Swapping residues in a nanobody against signal peptidase I

The target is signal peptidase I from Actinomycetes: MAWWIRVTVRGHSMSPTLHDGQRLVARRLRRHPRRGDVIVFRVPDDELPHRIKRVAAVAGDPLPDWLAPALPGLSHVPPGHVAVVGDNPRSQDSRQLGLVDCRDVLGRVPGT

The starting nanobody, numbered sequentially along its chain: EVQLVESGGGLVQAGGSLRLSCVASGINIDNHFLAWYRQPPGNERDWVATIEDDETDYADSVKGRFTVSRDNAKNTLYLQMNSLEPEDTATYYCWDDDEKIWGQGTLVTVSS

Folding the sequences together gives this model.
Amino acid sequence: MAWWIRVTVRGHSMSPTLHDGQRLVARRLRRHPRRGDVIVFRVPDDELPHRIKRVAAVAGDPLPDWLAPALPGLSHVPPGHVAVVGDNPRSQDSRQLGLVDCRDVLGRVPGT
Amino acid sequence: EVQLVESGGGLVQAGGSLRLSCVASGINIDNHFLAWYRQPPGNERDWVATIEDDETDYADSVKGRFTVSRDNAKNTLYLQMNSLEPEDTATYYCWDDDEKIWGQGTLVTVSS
């Protein structure tokens, strides 16, 4: 049984760390994502089959200052969720995507 | 003082073969997620091959030509590269995802 998936990077949200068209593997997580992990996750209503972003905050963390205004009524990341950000400062992040449910995480990109 | 050290790179003519070694010290690589990546001159680091337990996978561009393996008794990861092409020219890196460490790289140059 394979513990990874193949991934092709689409777009520039992880520039300069990852580049459009780059082929990778993502290792299936055996634990919840950690702060700093680059994760591949499914967004059900998104045009793309998956997104790739960096975990900025994990369950129990205070919401980052840049995110808190977009999620009024929350002070901390709730259980089972993470906040995400692209390495490209012009990319979408949890302000647009919302918090990512850990059940939607497909894997973590090694070497990032 | 955990280290990965690659060796076996060099200059080879197209159609030739090389075997790369990645020797681990300070850790036991048994059951680790291990991978080979390569960085062509002026380009980004790309995934080449992965091994975890007895399962392997390869980038499409190298499948059928490259074989990843390991010898747990020698604490060494290998990449056998056959039918080399000029587009295989790159610095090759090994990665241990359980220890989160890179080797320093070994240069492979494939001439026409």

Every structure and binding outcome here is a computed prediction, and none comes from a laboratory measurement.

Round 1. With T50V, predicted affinity improves. The binder's Thr50, in CDR2, rests against the target's Trp4, and valine keeps that contact. Valine has nearly the same shape but carries a methyl in place of the hydroxyl, which probably makes it a better neighbor for an aromatic ring. The swap is carried forward.

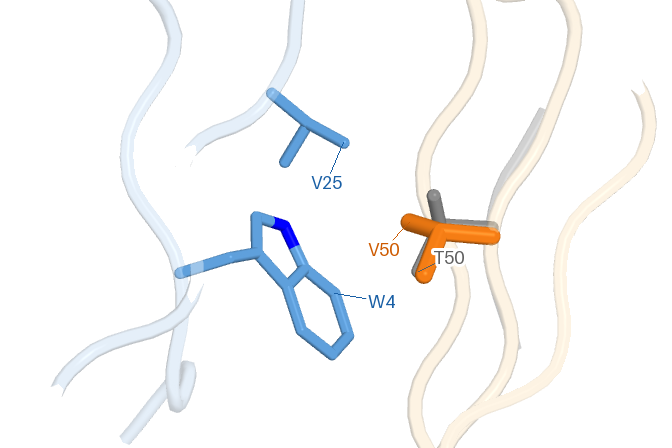
T50V with the old side chain in gray, the new one in orange, and target residues Trp4 and Val25 in blue. Dashes in these pictures mark polar contacts in a single prediction; the text counts only contacts that most of the models share.

Round 2. Once D97Y is introduced, the modelled interaction weakens sharply. Asp97, in the binder's CDR3, forms salt bridges with the target's Arg27 and Arg108 and lies against its Pro110. With tyrosine, no reliable binding arrangement emerges. Losing the negative charge is a likely cause, though the added bulk may also matter. Asp97 stays.

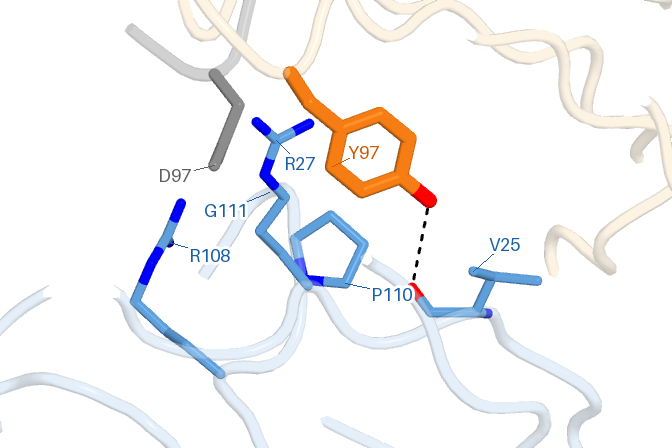
D97Y with target residues Val25, Arg27, Arg108, Pro110 and Gly111.

Round 3. The F33D form is predicted to grip the target far less tightly. Phe33, in the binder's CDR1, lays its ring against the target's Arg27 and Pro110. The variant cannot be placed with confidence, so its contacts are unknown. Aspartate might seem a natural partner for arginine, but its charge apparently cannot replace the ring's broad surface.

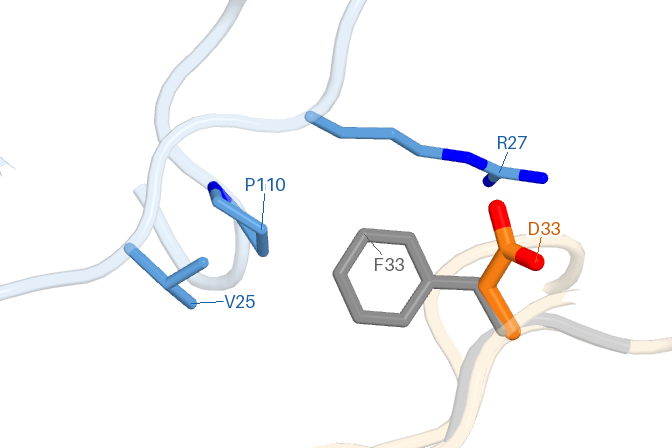
F33D laid onto the earlier design's pose, with target residues Val25, Arg27 and Pro110.

Round 4. The F33L variant shows greatly reduced predicted binding. Leucine keeps this binder position hydrophobic, yet it gives no dependable picture of the complex. The contact with the target's Arg27 and Pro110 seems to need more than a greasy side chain, perhaps a flat aromatic face. Phe33 stays.

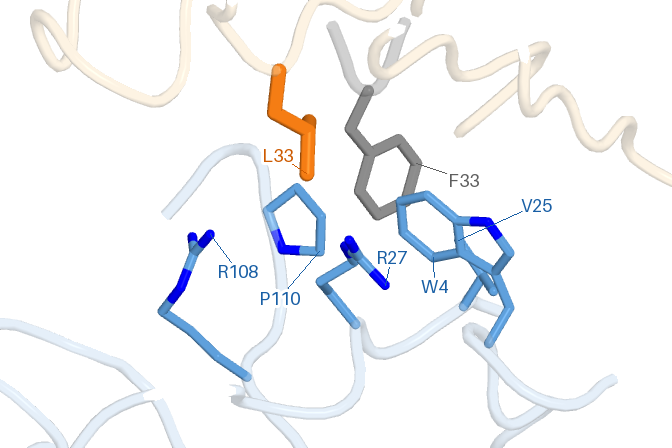
F33L among target residues Trp4, Val25, Arg27, Arg108 and Pro110.

Round 5. For E55W, predicted affinity falls steeply. Glu55, in the binder's CDR2, only brushes the target's Ala2, Trp3 and Trp4. Tryptophan settles against Trp4, and the binder's Trp47 gains a contact with the target's Arg6. These added contacts do not explain the loss, and the swap is dropped.

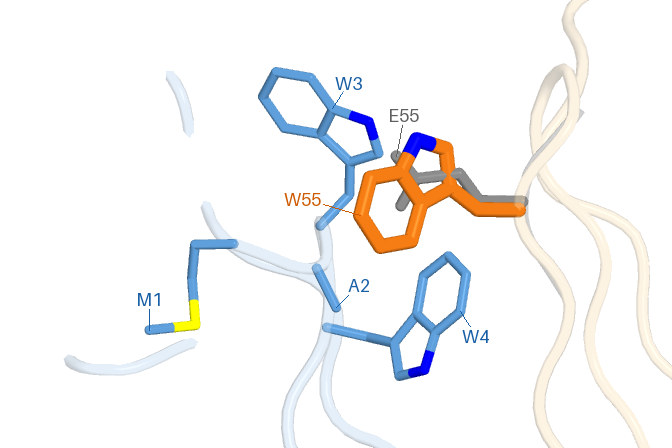
E55W beside target residues Met1, Ala2, Trp3 and Trp4.

Round 6. With Y58L in place, the computed interaction is essentially unaltered. This CDR2 residue hydrogen-bonds to the target's Arg6 through its backbone, and leucine does the same, which may be why the side chain matters little. Elsewhere, the binder's Asp57 loses its hydrogen bond to the target's Trp4, and the binder's Lys100 comes near the target's like-charged Arg31. Tyr58 is retained.

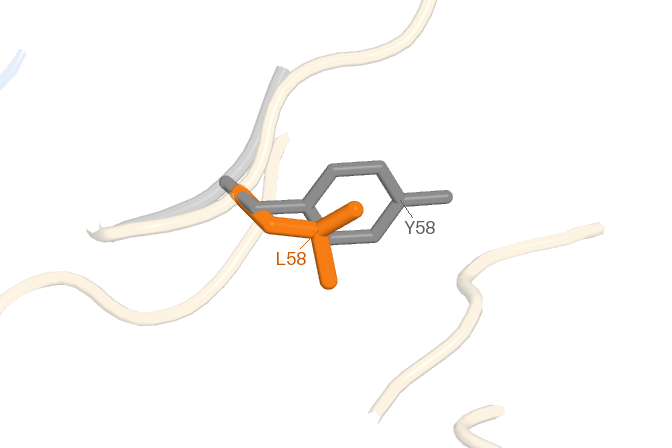
Y58L, with no target residue close enough to be drawn.

Round 7. The F33I form is expected to hold the target much more loosely. Isoleucine replaces the ring that meets the target's Arg27 and Pro110 with a branched aliphatic group, and the binder's placement becomes uncertain. As with leucine, hydrophobicity alone appears insufficient. The best design so far still carries only T50V.

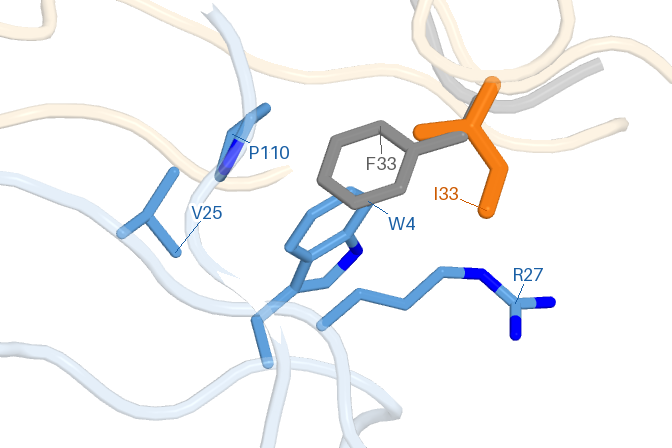
F33I with target residues Trp4, Val25, Arg27 and Pro110.

Round 8. The T56S variant shows about the same predicted binding. Threonine and serine at this CDR2 position both just graze the target's Trp4, so the missing methyl probably contributes little. The hydrogen bond from binder Asp57 to target Trp4 again disappears, and binder Lys100 again nears target Arg31, at no evident cost. The swap is not kept.

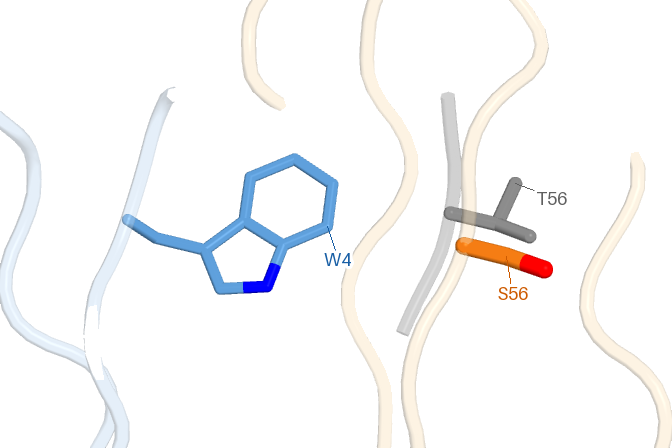
T56S next to the target's Trp4.

Round 9. For A35I, predicted affinity rises. Ala35, in the binder's CDR1, makes no consistent target contact, whereas isoleucine reaches the target's Pro110. The binder's Phe33 gives up its contact with that proline, its Tyr37 gains a hydrogen bond to the proline's backbone, and its Trp47 meets the target's Arg6. A larger, branched side chain plausibly fills spare room and adjusts the surrounding fit. A35I joins T50V in the best design so far.

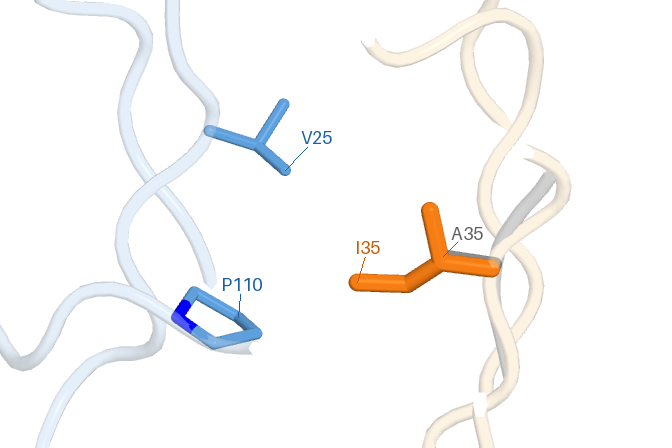
A35I with target residues Val25 and Pro110.

Round 10. Once F33E is introduced, the predicted interaction becomes far weaker. In the best design so far, the binder's Phe33 now lies against the target's Trp4 and Arg27. Glutamate yields no trustworthy binding arrangement. It reaches farther than aspartate, but it seems no better able to stand in for the ring, and it is discarded.

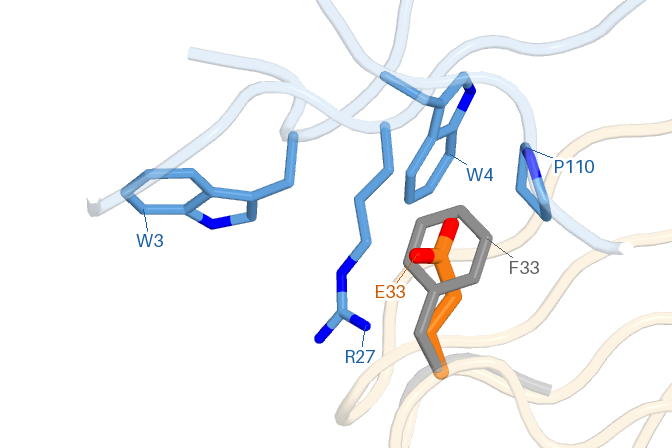
F33E laid onto the earlier design's pose, with target residues Trp3, Trp4, Arg27 and Pro110.

Round 11. The D98N form is predicted to grip about as tightly. Asp98, in the binder's CDR3, makes a salt bridge with the target's Arg27, and asparagine replaces it with a hydrogen bond. A neutral polar partner therefore seems sufficient here, perhaps because the binder's Asp97 still supplies a negative charge. Asp98 stays.

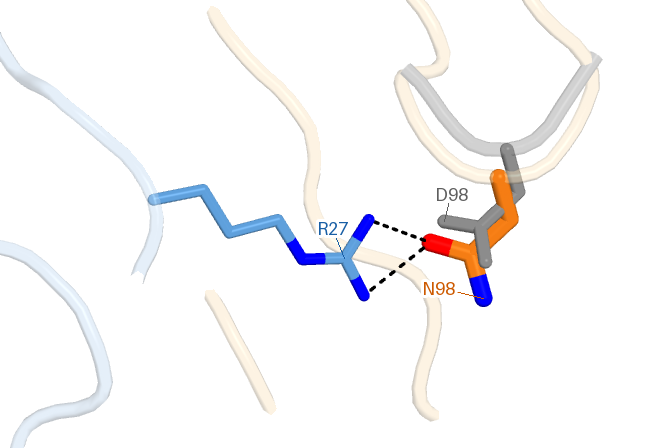
D98N beside the target's Arg27.

Round 12. The F33Q variant shows reduced predicted binding. Glutamine keeps the contact with the target's Arg27 but loses the one with its Trp4. The binder's Glu55 picks up the target's Trp3, while hydrogen bonds vanish between binder Tyr37 and target Pro110 and between binder Arg45 and target Gln22. The setback is milder than for the earlier swaps here, possibly because a flat, neutral amide partly imitates a ring. Phe33 remains.

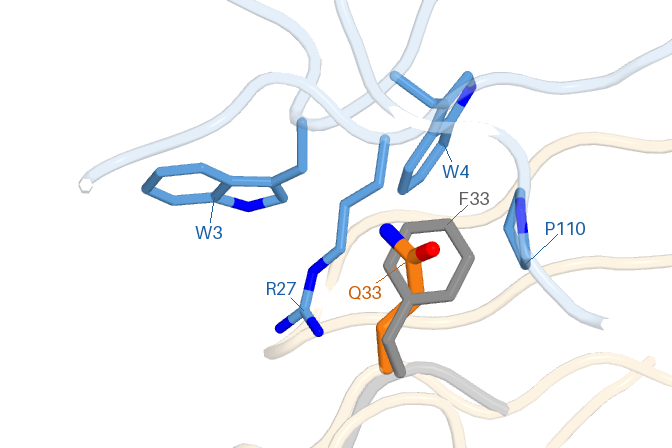
F33Q among target residues Trp3, Trp4, Arg27 and Pro110.

Round 13. For D30A, predicted affinity is essentially unchanged. Neither aspartate nor alanine at this CDR1 position makes lasting contact with the target, which probably explains why the charge is dispensable. The swap is not carried forward.

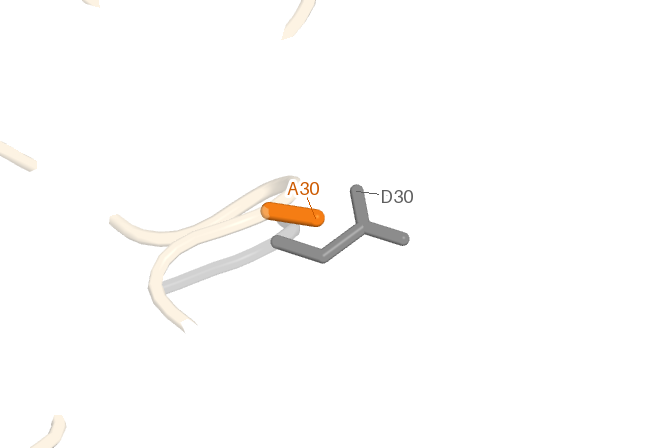
D30A, with no target residue near enough to be shown.

Round 14. Once E52H is introduced, the modelled interaction strengthens. Glu52, in the binder's CDR2, touches the target's Trp3 and forms salt bridges with its Arg27 and Arg30. Histidine gives up those bridges but stays against Trp3, which the binder's Phe33 now contacts too. A snugger cluster of rings may outweigh the lost charge pairs, since salt bridges must repay the cost of shedding water. E52H is kept alongside T50V+A35I.

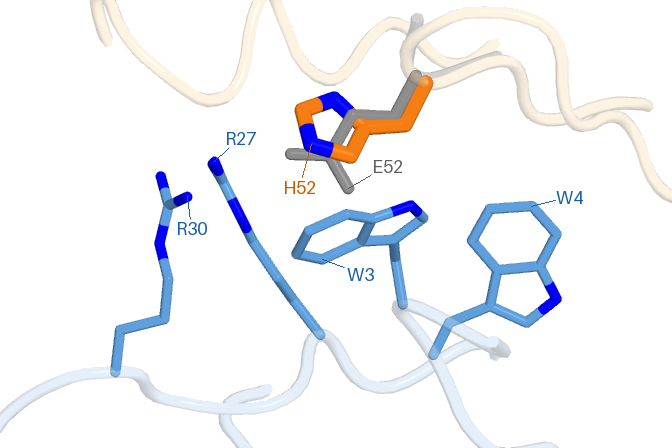
E52H with target residues Trp3, Trp4, Arg27 and Arg30.

Round 15. The I35V form is expected to hold the target about as firmly. The shorter valine no longer reliably reaches the target's Pro110, and the binder's Phe33 loses its contact with the target's Trp3. Neither contact seems essential, so the earlier gain over alanine may owe more to branched hydrophobic bulk than to touching the proline. Ile35 stays.

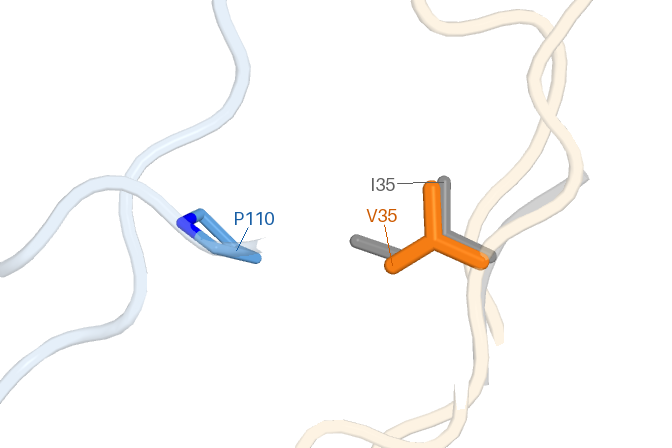
I35V next to the target's Pro110.

Round 16. The T56M variant shows much the same computed binding. Methionine is longer and more hydrophobic than the binder's threonine, yet it too only skims the target's Trp4. The extra length apparently finds nothing useful to hold, and the swap is set aside.

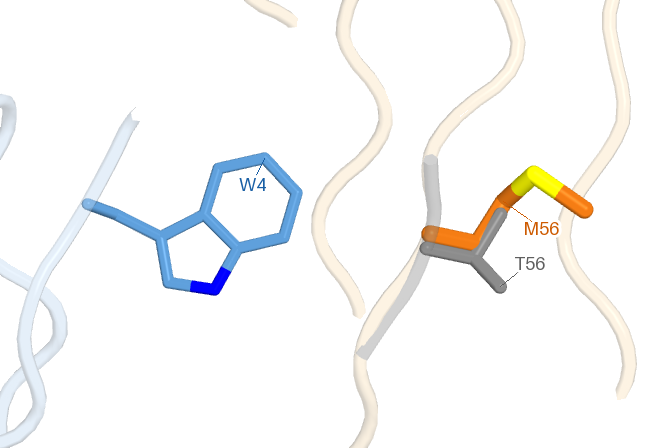
T56M beside the target's Trp4.

Round 17. For T56G, predicted affinity stays about level. Glycine removes the side chain altogether, leaving a marginal contact with the target's Trp4, and the binder's Glu55 stops resting against that ring. Together with serine and methionine, this suggests that the side chain at binder position 56 contributes little. Thr56 is retained.

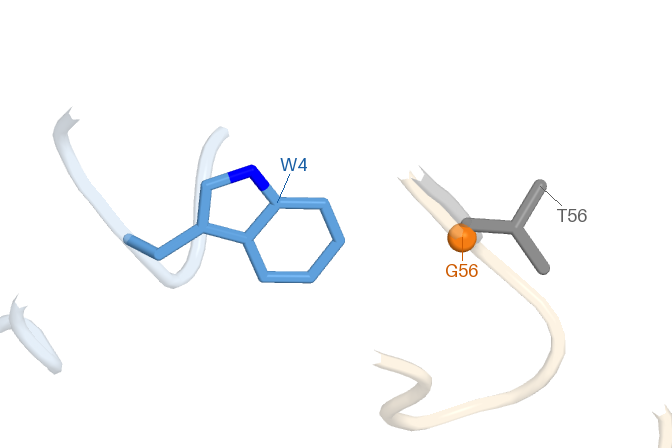
T56G with the target's Trp4.

The best design overall is T50V+A35I+E52H, which has a confidently modelled interface and is predicted to bind far better than the starting nanobody: EVQLVESGGGLVQAGGSLRLSCVASGINIDNHFLIWYRQPPGNERDWVAVIHDDETDYADSVKGRFTVSRDNAKNTLYLQMNSLEPEDTATYYCWDDDEKIWGQGTLVTVSS

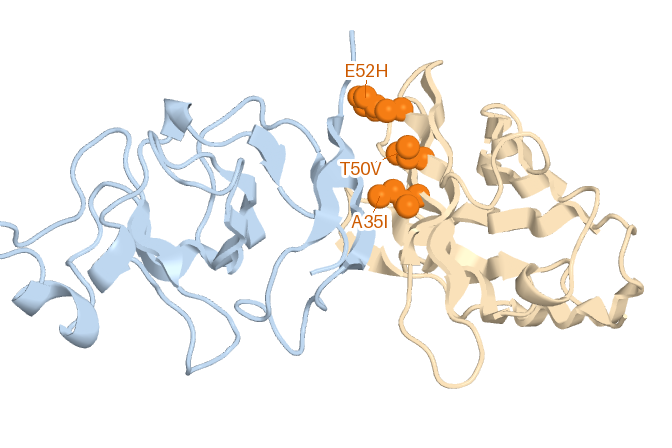
The whole final complex, with the target in pale blue, the binder in pale orange and the side chains of T50V+A35I+E52H as orange spheres.

So what does this target want from a binder? Around the target's Trp3 and Trp4, the predictions favor rings and compact nonpolar groups: phenylalanine at binder position 33, valine at 50 and histidine at 52, even at the price of salt bridges. Near the target's Pro110, they favor a branched hydrophobic residue at binder position 35, either isoleucine or valine. Facing the target's Arg27 and Arg108, they favor keeping the binder's Asp97, while its neighbor at 98 can be aspartate or asparagine.

The modelled interface also rests on residues that no swap tests. The binder's Trp47 covers the target's Arg6, Leu24 and Val25, and the binder's Trp95 and Trp102 gather around the target's Pro110 and Gly111. The binder's Asp57 and Asp60 both pair with the target's Arg6.

Binder positions 30, 56 and 58 tolerate the swaps tried but gain nothing from them. The predictions argue against replacing the binder's Phe33 with an acidic, aliphatic or amide side chain, trading its Asp97 for tyrosine, or putting tryptophan at its position 55.